The target is the FAD assembly factor SdhE from Gammaproteobacteria.

Target sequence: MVSDEEINRMRWAARRGMLELDLVLEPFVQSRFATLDEADRIRFKDLMLSEDQDLFAWFMRREQPQDRELALIVKKILDFTHTSPDDR

Starting binder sequence: RSTRETASGLLELRRILGIDPDRLVRAFDADLRRRAAAAGEAESSDPQIRRNARLLREGLENGRTPEARRAILRRIAQ

The two are predicted to dock like this:
Amino acid sequence: MVSDEEINRMRWAARRGMLELDLVLEPFVQSRFATLDEADRIRFKDLMLSEDQDLFAWFMRREQPQDRELALIVKKILDFTHTSPDDR
Amino acid sequence: RSTRETASGLLELRRILGIDPDRLVRAFDADLRRRAAAAGEAESSDPQIRRNARLLREGLENGRTPEARRAILRRIAQ
Repeated sequence: MVSDEEINRMRWAARRGMLELDLVLEPFVQSRFATLDEADRIRFKDLMLSEDQDLFAWFMRREQPQDRELALIVKKILDFTHTSPDDR
Repeated sequence: RSTRETASGLLELRRILGIDPDRLVRAFDADLRRRAAAAGEAESSDPQIRRNARLLREGLENGRTPEARRAILRRIAQ
């Protein structure tokens, strides 16, 4: 079970100050983080330790993470982002 | 990061991930307001940034289609 405190901590971690990253990460935390299984929550927490340049390259599909665990959660974030109903 | 670079990044983000252009324009407008507030101003002192903020606000009021929103970002990225 995910507490409001954990969600708020992830909101803070997801606010990178780089607008492109915030636009991808904020909706994911708001809408999906609490419904992730424990393994993916851990992967997301680990992903937030990455540098902004790496996150940008991964989300813009310029590079793939070398770490398989990070690649798994990056894919889920991009899948969530791509399915936004407002883009249709 | 300059406002031009940010606008260019937002256009790329739209192209690759299909993020709603309305969200992009609103987020960029909020970013411009934050930059002005950090400088202790109601608006930026840079005339180009003021022009771009005006265009964003006009576009938010008048154009709500994805094409109109993308056109606003393209004008700012120039």

The structures and binding effects described here may be plausible, but all are computed rather than measured.

## Variant 1

Q: The binder takes aspartate in place of Ile16, which rests on the target's Met60 and Arg61, and serine in place of Asp20, whose backbone hydrogen-bonds to the target's Asp87. Is binding compromised?

A: Yes, severely, in the prediction. No reliable complex emerges, and the starting binder remains the working design. Aspartate is short and forms helices poorly, which may matter at position 16.

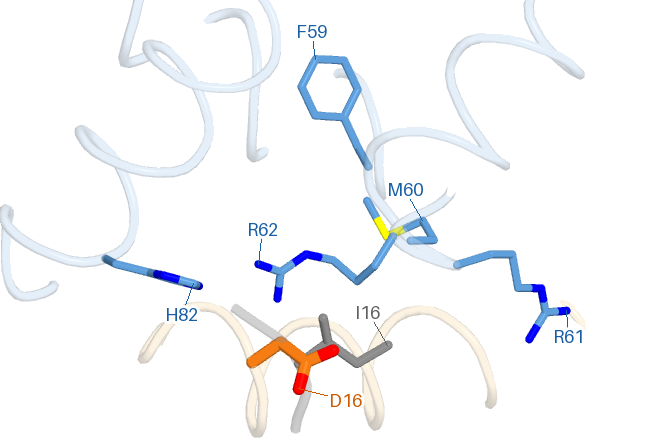
Aspartate in place of Ile16 near the target's Met60 and Arg61, with the old side chain gray, the new one orange and target residues blue. Throughout, dashed lines are the polar contacts of just the one model drawn; only those that persist from model to model count as bonds in the text.

## Variant 2

Q: The binder's Arg1 forms a salt bridge with the target's Glu20, and Gly18 grazes the target's Asp87. How do glycine in place of Arg1 and tyrosine in place of Gly18 affect affinity?

A: Predicted affinity falls sharply, leaving the placement uncertain. Glycine cannot make the salt bridge, and tyrosine may restrict the loop after the first helix.

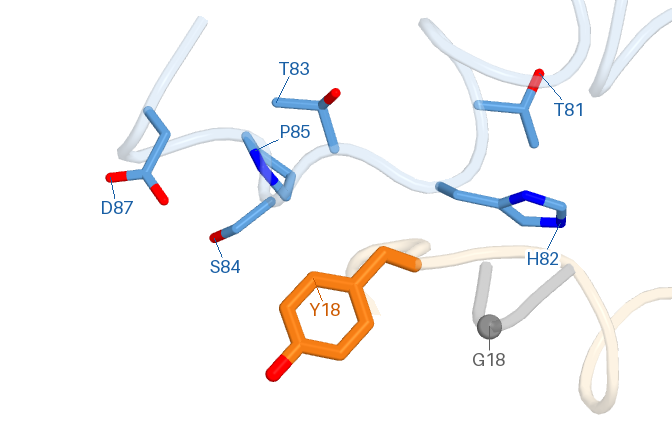
Tyrosine in place of Gly18, with the target's Thr81, His82 and Asp87.

## Variant 3

Q: The binder's Glu12 pairs with the target's Arg62, and Phe28 brushes the target's Leu19. Are glycine in place of Glu12 and tryptophan in place of Phe28 likely to make it stickier?

A: No, likely far less sticky, with no dependable pose. Glycine removes a charge pair and may loosen the helix, while tryptophan could be too bulky.

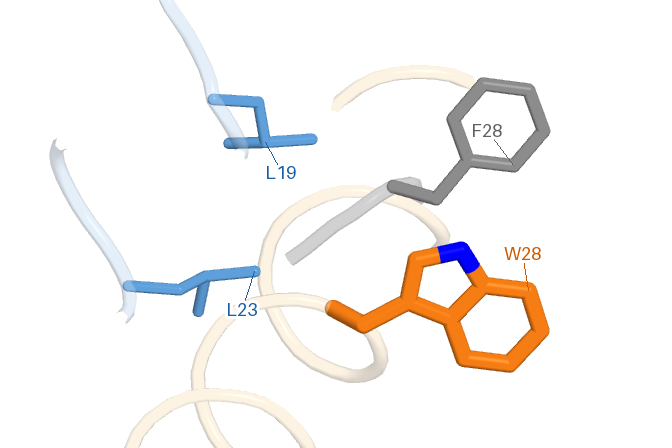
Tryptophan in place of Phe28, overlaid on the earlier pose beside the target's Leu19 and Leu23.

## Variant 4

Q: The binder's Arg1 pairs with the target's Glu20, which Glu5 only skims. Do threonine in place of Arg1 and lysine in place of Glu5 compromise binding?

A: Yes, predicted binding is much weaker, with no settled pose. A positive charge at position 5 apparently cannot substitute for the arginine, and may itself be harmful.

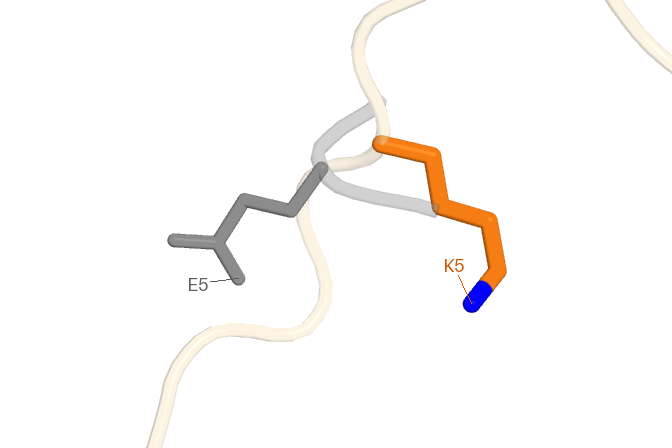
Lysine in place of Glu5, overlaid on the earlier pose, with no target residue close enough to draw.

## Variant 5

Q: What happens to affinity when the binder has aspartate in place of Arg1, the partner of the target's Glu20, and glutamate in place of Leu17, which nestles against the target's Leu78 and Thr81?

A: Computed affinity drops steeply, and the docking is unreliable. Aspartate could repel the target's Glu20, and glutamate brings charge to a largely nonpolar patch.

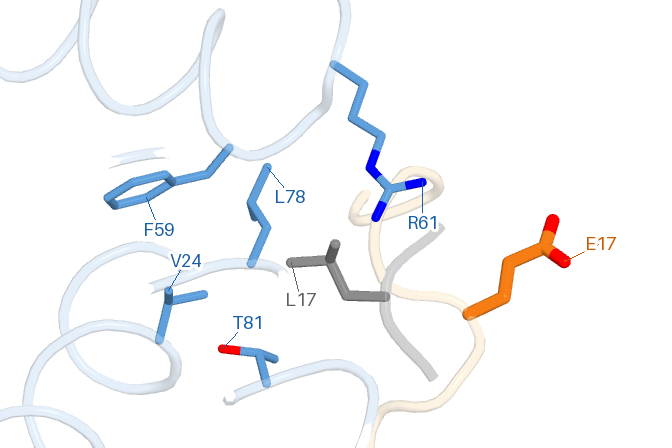
Glutamate in place of Leu17, overlaid on the earlier pose near the target's Leu78 and Thr81.

## Variant 6

Q: The binder's Glu5 and Leu24 lightly touch the target's Glu20 and Leu23, respectively. Should lysine in place of Glu5 and histidine in place of Leu24 make it stickier?

A: No, it is expected to be much less sticky, and no clear pose forms. Such faint contacts do not explain the loss, though histidine might disturb the binder's own packing.

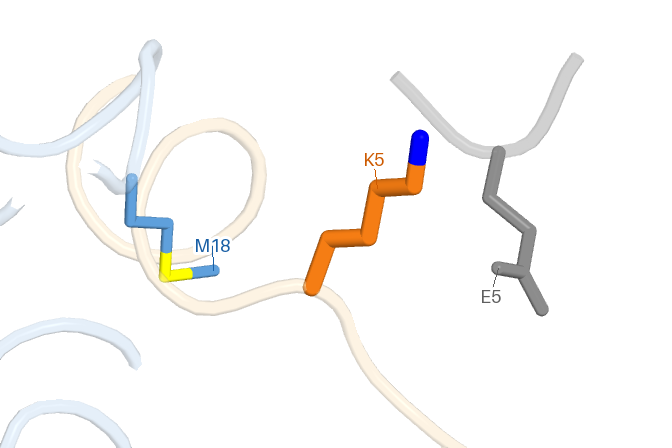
Lysine in place of Glu5, overlaid on the earlier pose near the target's Met18.

## Variant 7

Q: The binder's Leu10 lies against the target's Leu19, and the backbone of Asp20 bonds to the target's Asp87. Does binding suffer with asparagine in place of Leu10 and histidine in place of Asp20?

A: Yes, the predicted loss is large, with no trustworthy complex. Polar asparagine is probably a poor partner for leucine, though the histidine could also contribute.

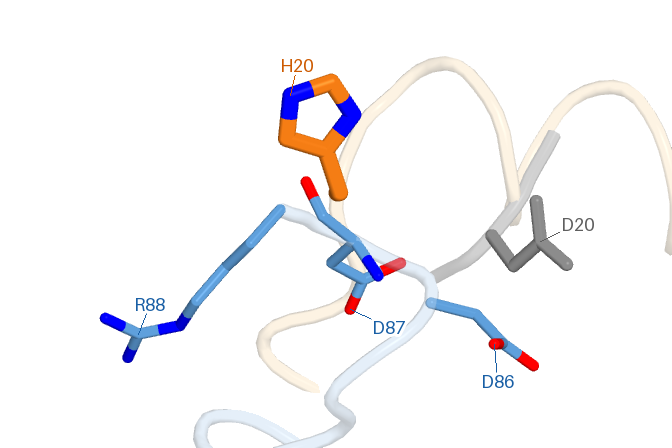
Histidine in place of Asp20, overlaid on the earlier pose near the target's Asp86, Asp87 and Arg88.

## Variant 8

Q: The binder's Gly9 just reaches the target's Glu20 and Met60, and Ile19 sits on the target's Thr81. How does affinity respond to tyrosine in place of Gly9 and phenylalanine in place of Ile19?

A: Modelled affinity decreases greatly, and the pose is in doubt. Glycine may let the helix approach closely, and either ring could crowd the interface.

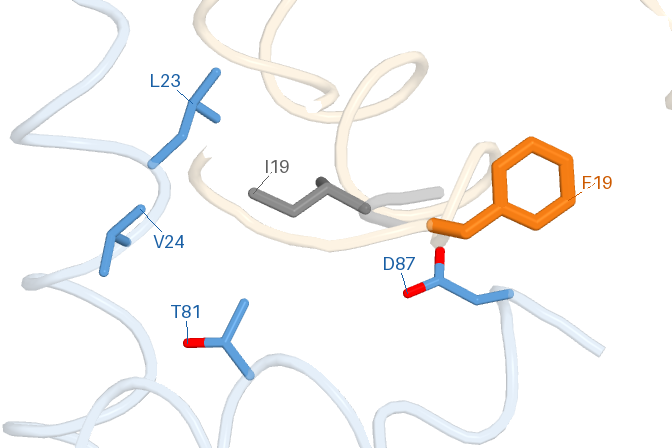
Phenylalanine in place of Ile19, overlaid on the earlier pose near the target's Leu23, Val24 and Thr81.

## Variant 9

Q: The binder's Arg14 grazes the target's Asp87, and Leu24 grazes the target's Leu23. Is it likely to be stickier with lysine in place of Arg14 and phenylalanine in place of Leu24?

A: No, likely far less sticky, without a convincing pose. Charge and nonpolar character are preserved, so shape may matter, but the contacts offer no explanation.

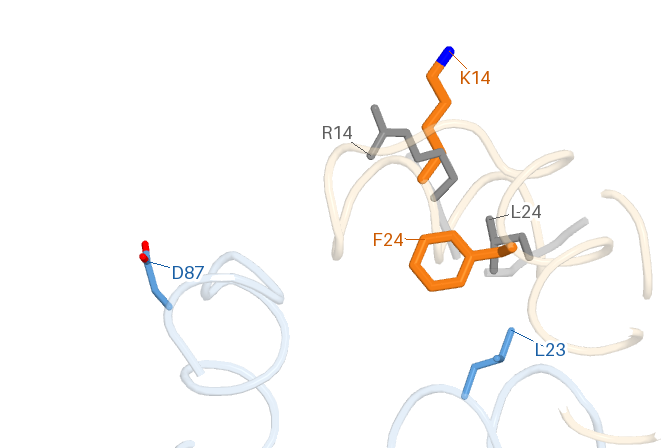
Phenylalanine in place of Leu24 and lysine in place of Arg14, with the target's Leu23 and Asp87.

## Variant 10

Q: The binder's Ile19 meets the target's Thr81, and Ala27 fits against the target's Leu19 and Leu23. Do tyrosine in place of Ile19 and leucine in place of Ala27 compromise binding?

A: Yes, heavily, according to the prediction, which finds no reliable placement. Both side chains grow, possibly pushing closely fitted surfaces apart.

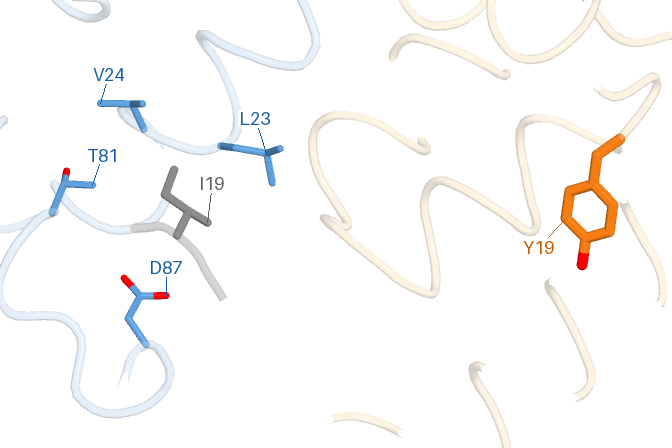
Tyrosine in place of Ile19, overlaid on the earlier pose near the target's Val24 and Thr81.

## Variant 11

Q: The binder's Ile16 leans on the target's Met60 and Arg61, and Asp20 makes its backbone bond to the target's Asp87. What do methionine in place of Ile16 and tyrosine in place of Asp20 do to affinity?

A: Predicted affinity is far lower, and the complex is uncertain. Methionine stays nonpolar, so suspicion falls on losing Asp20, which may shape its loop.

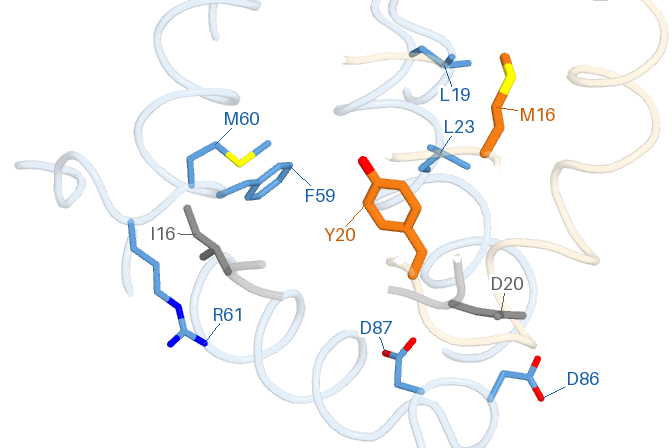
Methionine in place of Ile16 and tyrosine in place of Asp20, overlaid on the earlier pose with the target's Met60, Arg61 and Asp87.

## Variant 12

Q: The binder's Gly18 brushes the target's Asp87, to which the backbone of Asp20 bonds. Will aspartate in place of Gly18 and tyrosine in place of Asp20 make it stickier?

A: No, much less sticky is the prediction, with no dependable pose. The loop may need its glycine, and the new aspartate could repel the target's Asp87.

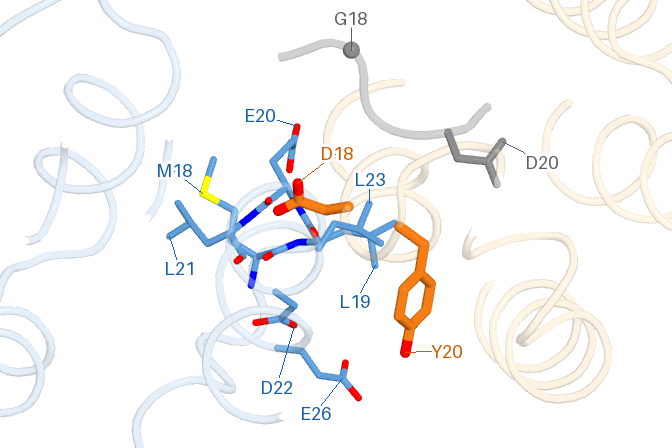
Tyrosine in place of Asp20 and aspartate in place of Gly18, overlaid on the earlier pose with the target's Leu19, Glu20 and Leu23.

## Variant 13

Q: The binder's Glu5 skims the target's Glu20, and Ala27 tucks against the target's Leu19 and Leu23. Is binding compromised by lysine in place of Glu5 and valine in place of Ala27?

A: Yes, computed binding is far weaker, and the pose is unresolved. Even valine may be too large here, although the lysine also appears in two earlier losses.

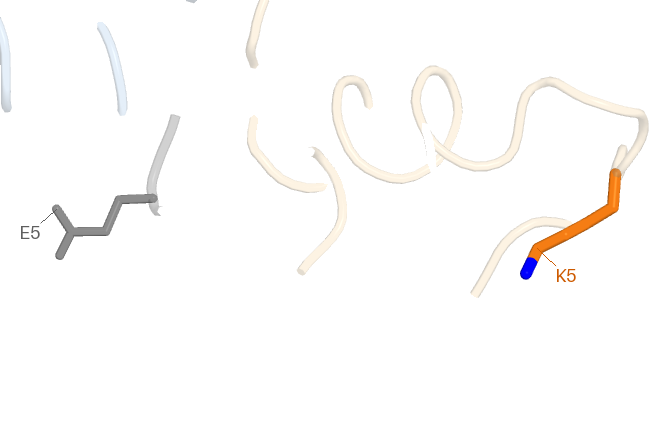
Lysine in place of Glu5, overlaid on the earlier pose, with no target residue within drawing range.

## Variant 14

Q: The binder's Thr6 rests on the target's Leu19, while Glu61, in the third helix, has no lasting target contact. How do isoleucine in place of Thr6 and serine in place of Glu61 affect affinity?

A: Predicted affinity increases greatly, and this becomes the working design. The binder's Ile6 only brushes the target's Leu19 and Glu20, and Ser61 makes no steady contact. The binder's Phe28 now packs against the target's Leu19, while Leu13 loses the target's Val24.

The helices may have settled differently around the target's leucine, but the contacts do not clearly explain so large a gain. Neither mutation can be credited alone.

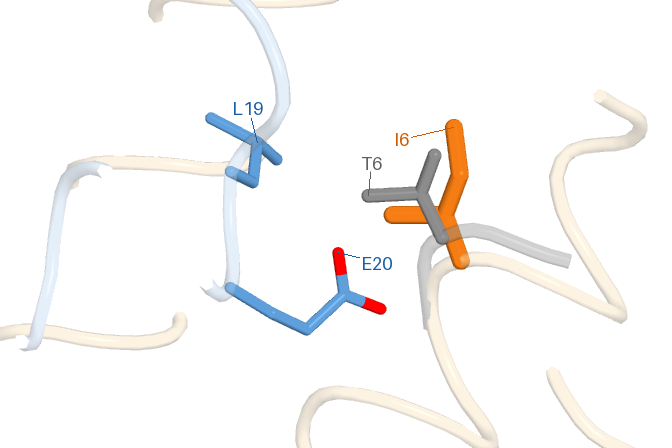
Isoleucine in place of Thr6, beside the target's Leu19 and Glu20.

## Variant 15

Q: In the working design, Ile16 lies on the target's Met60 and Arg61, and Asp46 has no steady target contact. Are glutamate in place of Ile16 and serine in place of Asp46 likely to make it stickier?

A: Yes, likely stickier, and both mutations join Ile6 and Ser61 in the working design. The binder's Glu16 lightly touches the target's Met60, Arg61 and His82, while Ser46 has no lasting contact. The binder's Ala27 packs on the target's Leu19, and Phe28 ceases to.

Glutamate may suit the positive charge of the target's nearby arginines, although it forms no salt bridge and the serine could share responsibility.

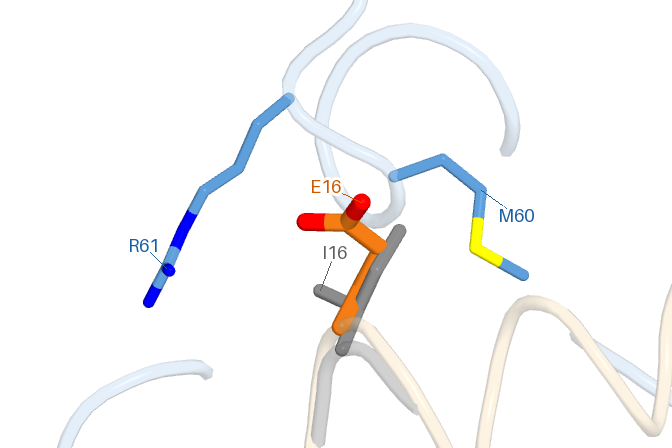
Glutamate in place of Ile16, beside the target's Met60 and Arg61.

## Variant 16

Q: The working design's Leu17 packs against the target's Leu78 and Thr81, and Ile19 also meets that threonine. Do alanine in place of Leu17 and leucine in place of Ile19 compromise binding?

A: Yes, predicted binding falls drastically, with no credible pose. Alanine probably leaves the patch unfilled, and leucine's different branching may fit less well than isoleucine's.

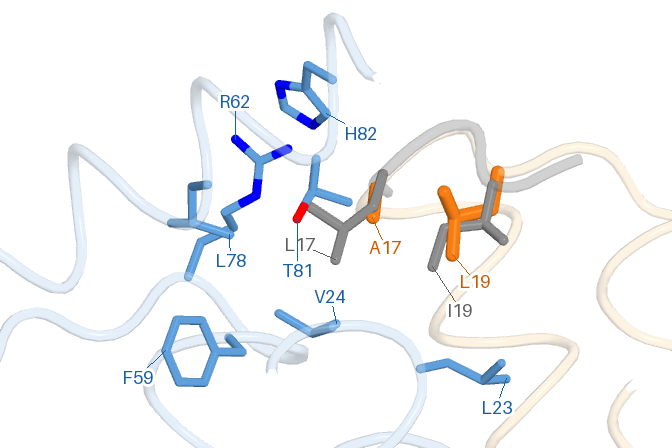
Alanine in place of Leu17 and leucine in place of Ile19, with the target's Leu78 and Thr81.

## Variant 17

Q: The working design's Arg1 pairs with the target's Glu20, and Glu16 grazes the target's Met60, Arg61 and His82. What is the effect on affinity of glutamate in place of Arg1 and aspartate in place of Glu16?

A: Expected affinity drops sharply, and the placement is unreliable. Reversing the charge at position 1 probably turns attraction into repulsion, and aspartate may suit the helix less well than glutamate.

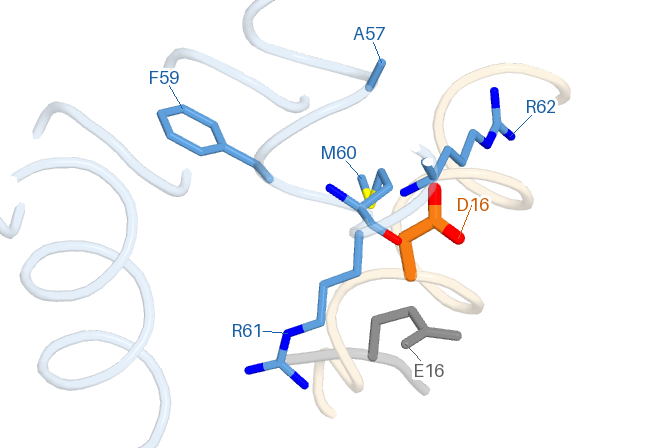
Aspartate in place of Glu16, overlaid on the earlier pose near the target's Met60, Arg61 and Arg62.

## Variant 18

Q: The working design's Asp31 rests against the target's Leu19, while Ala68 has no steady target contact. Should tyrosine in place of Asp31 and glutamate in place of Ala68 make it stickier?

A: No, likely less sticky, so neither is kept. The binder's Tyr31 still packs on the target's Leu19, Glu68 makes no lasting contact, and Arg23 gains a salt bridge to the target's Asp86. These contacts do not explain the decline, which might arise within the binder's fold.

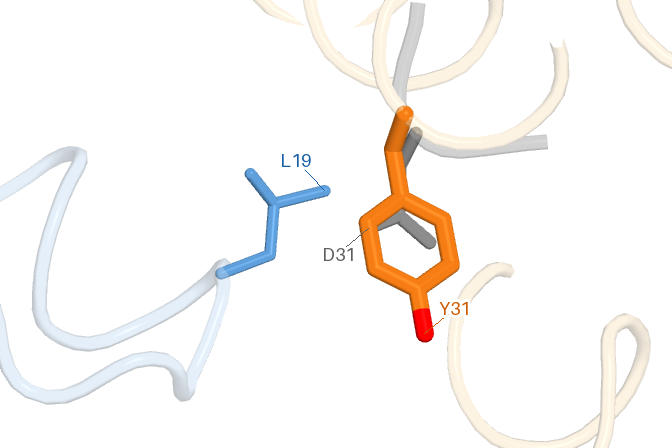
Tyrosine in place of Asp31, beside the target's Leu19.

## The final design

The best design overall is variant 15, carrying Ile6, Glu16, Ser46 and Ser61. It is predicted to bind far better than the start, with a confidently modelled interface.

Final sequence: RSTREIASGLLELRRELGIDPDRLVRAFDADLRRRAAAAGEAESSSPQIRRNARLLREGLSNGRTPEARRAILRRIAQ

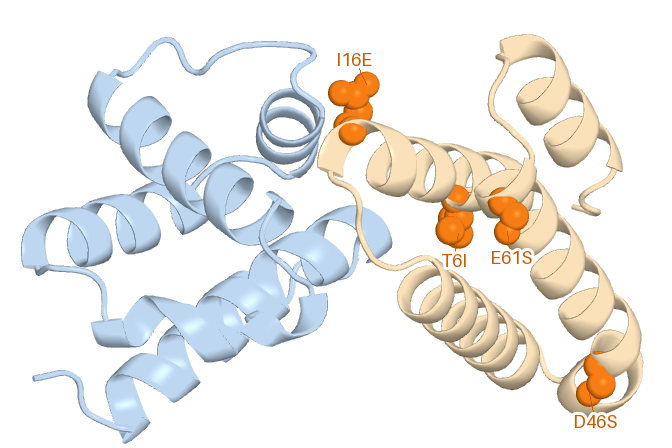
The final complex, with the target pale blue, the binder pale orange and side chains that differ from the start as orange spheres.

## What this target wants

The predictions favor a close nonpolar fit. The binder's Leu10 and small Ala27 meet the target's Leu19, as does Asp31. The binder's Leu13 covers the target's Glu20, Leu23 and Met60, while Leu17 and Ile19 cover the patch formed by the target's Leu78 and Thr81.

Around this fit, the models favor complementary charges: the binder's Arg1 for the target's Glu20, and Glu12 for the target's Arg62. The binder's Arg23 adds a hydrogen bond to the backbone of the target's Leu23. Isoleucine at binder position 6 and glutamate at 16 are favored together with their accompanying serines.

Because every mutation came paired, the cautions are tentative. The predictions argue against replacing the binder's Arg1, Gly18, Ile19, Asp20 or Leu24, making Leu10 or Leu17 polar, shrinking Leu17, enlarging Gly9 or Ala27, and putting lysine at position 5 or aspartate at 16.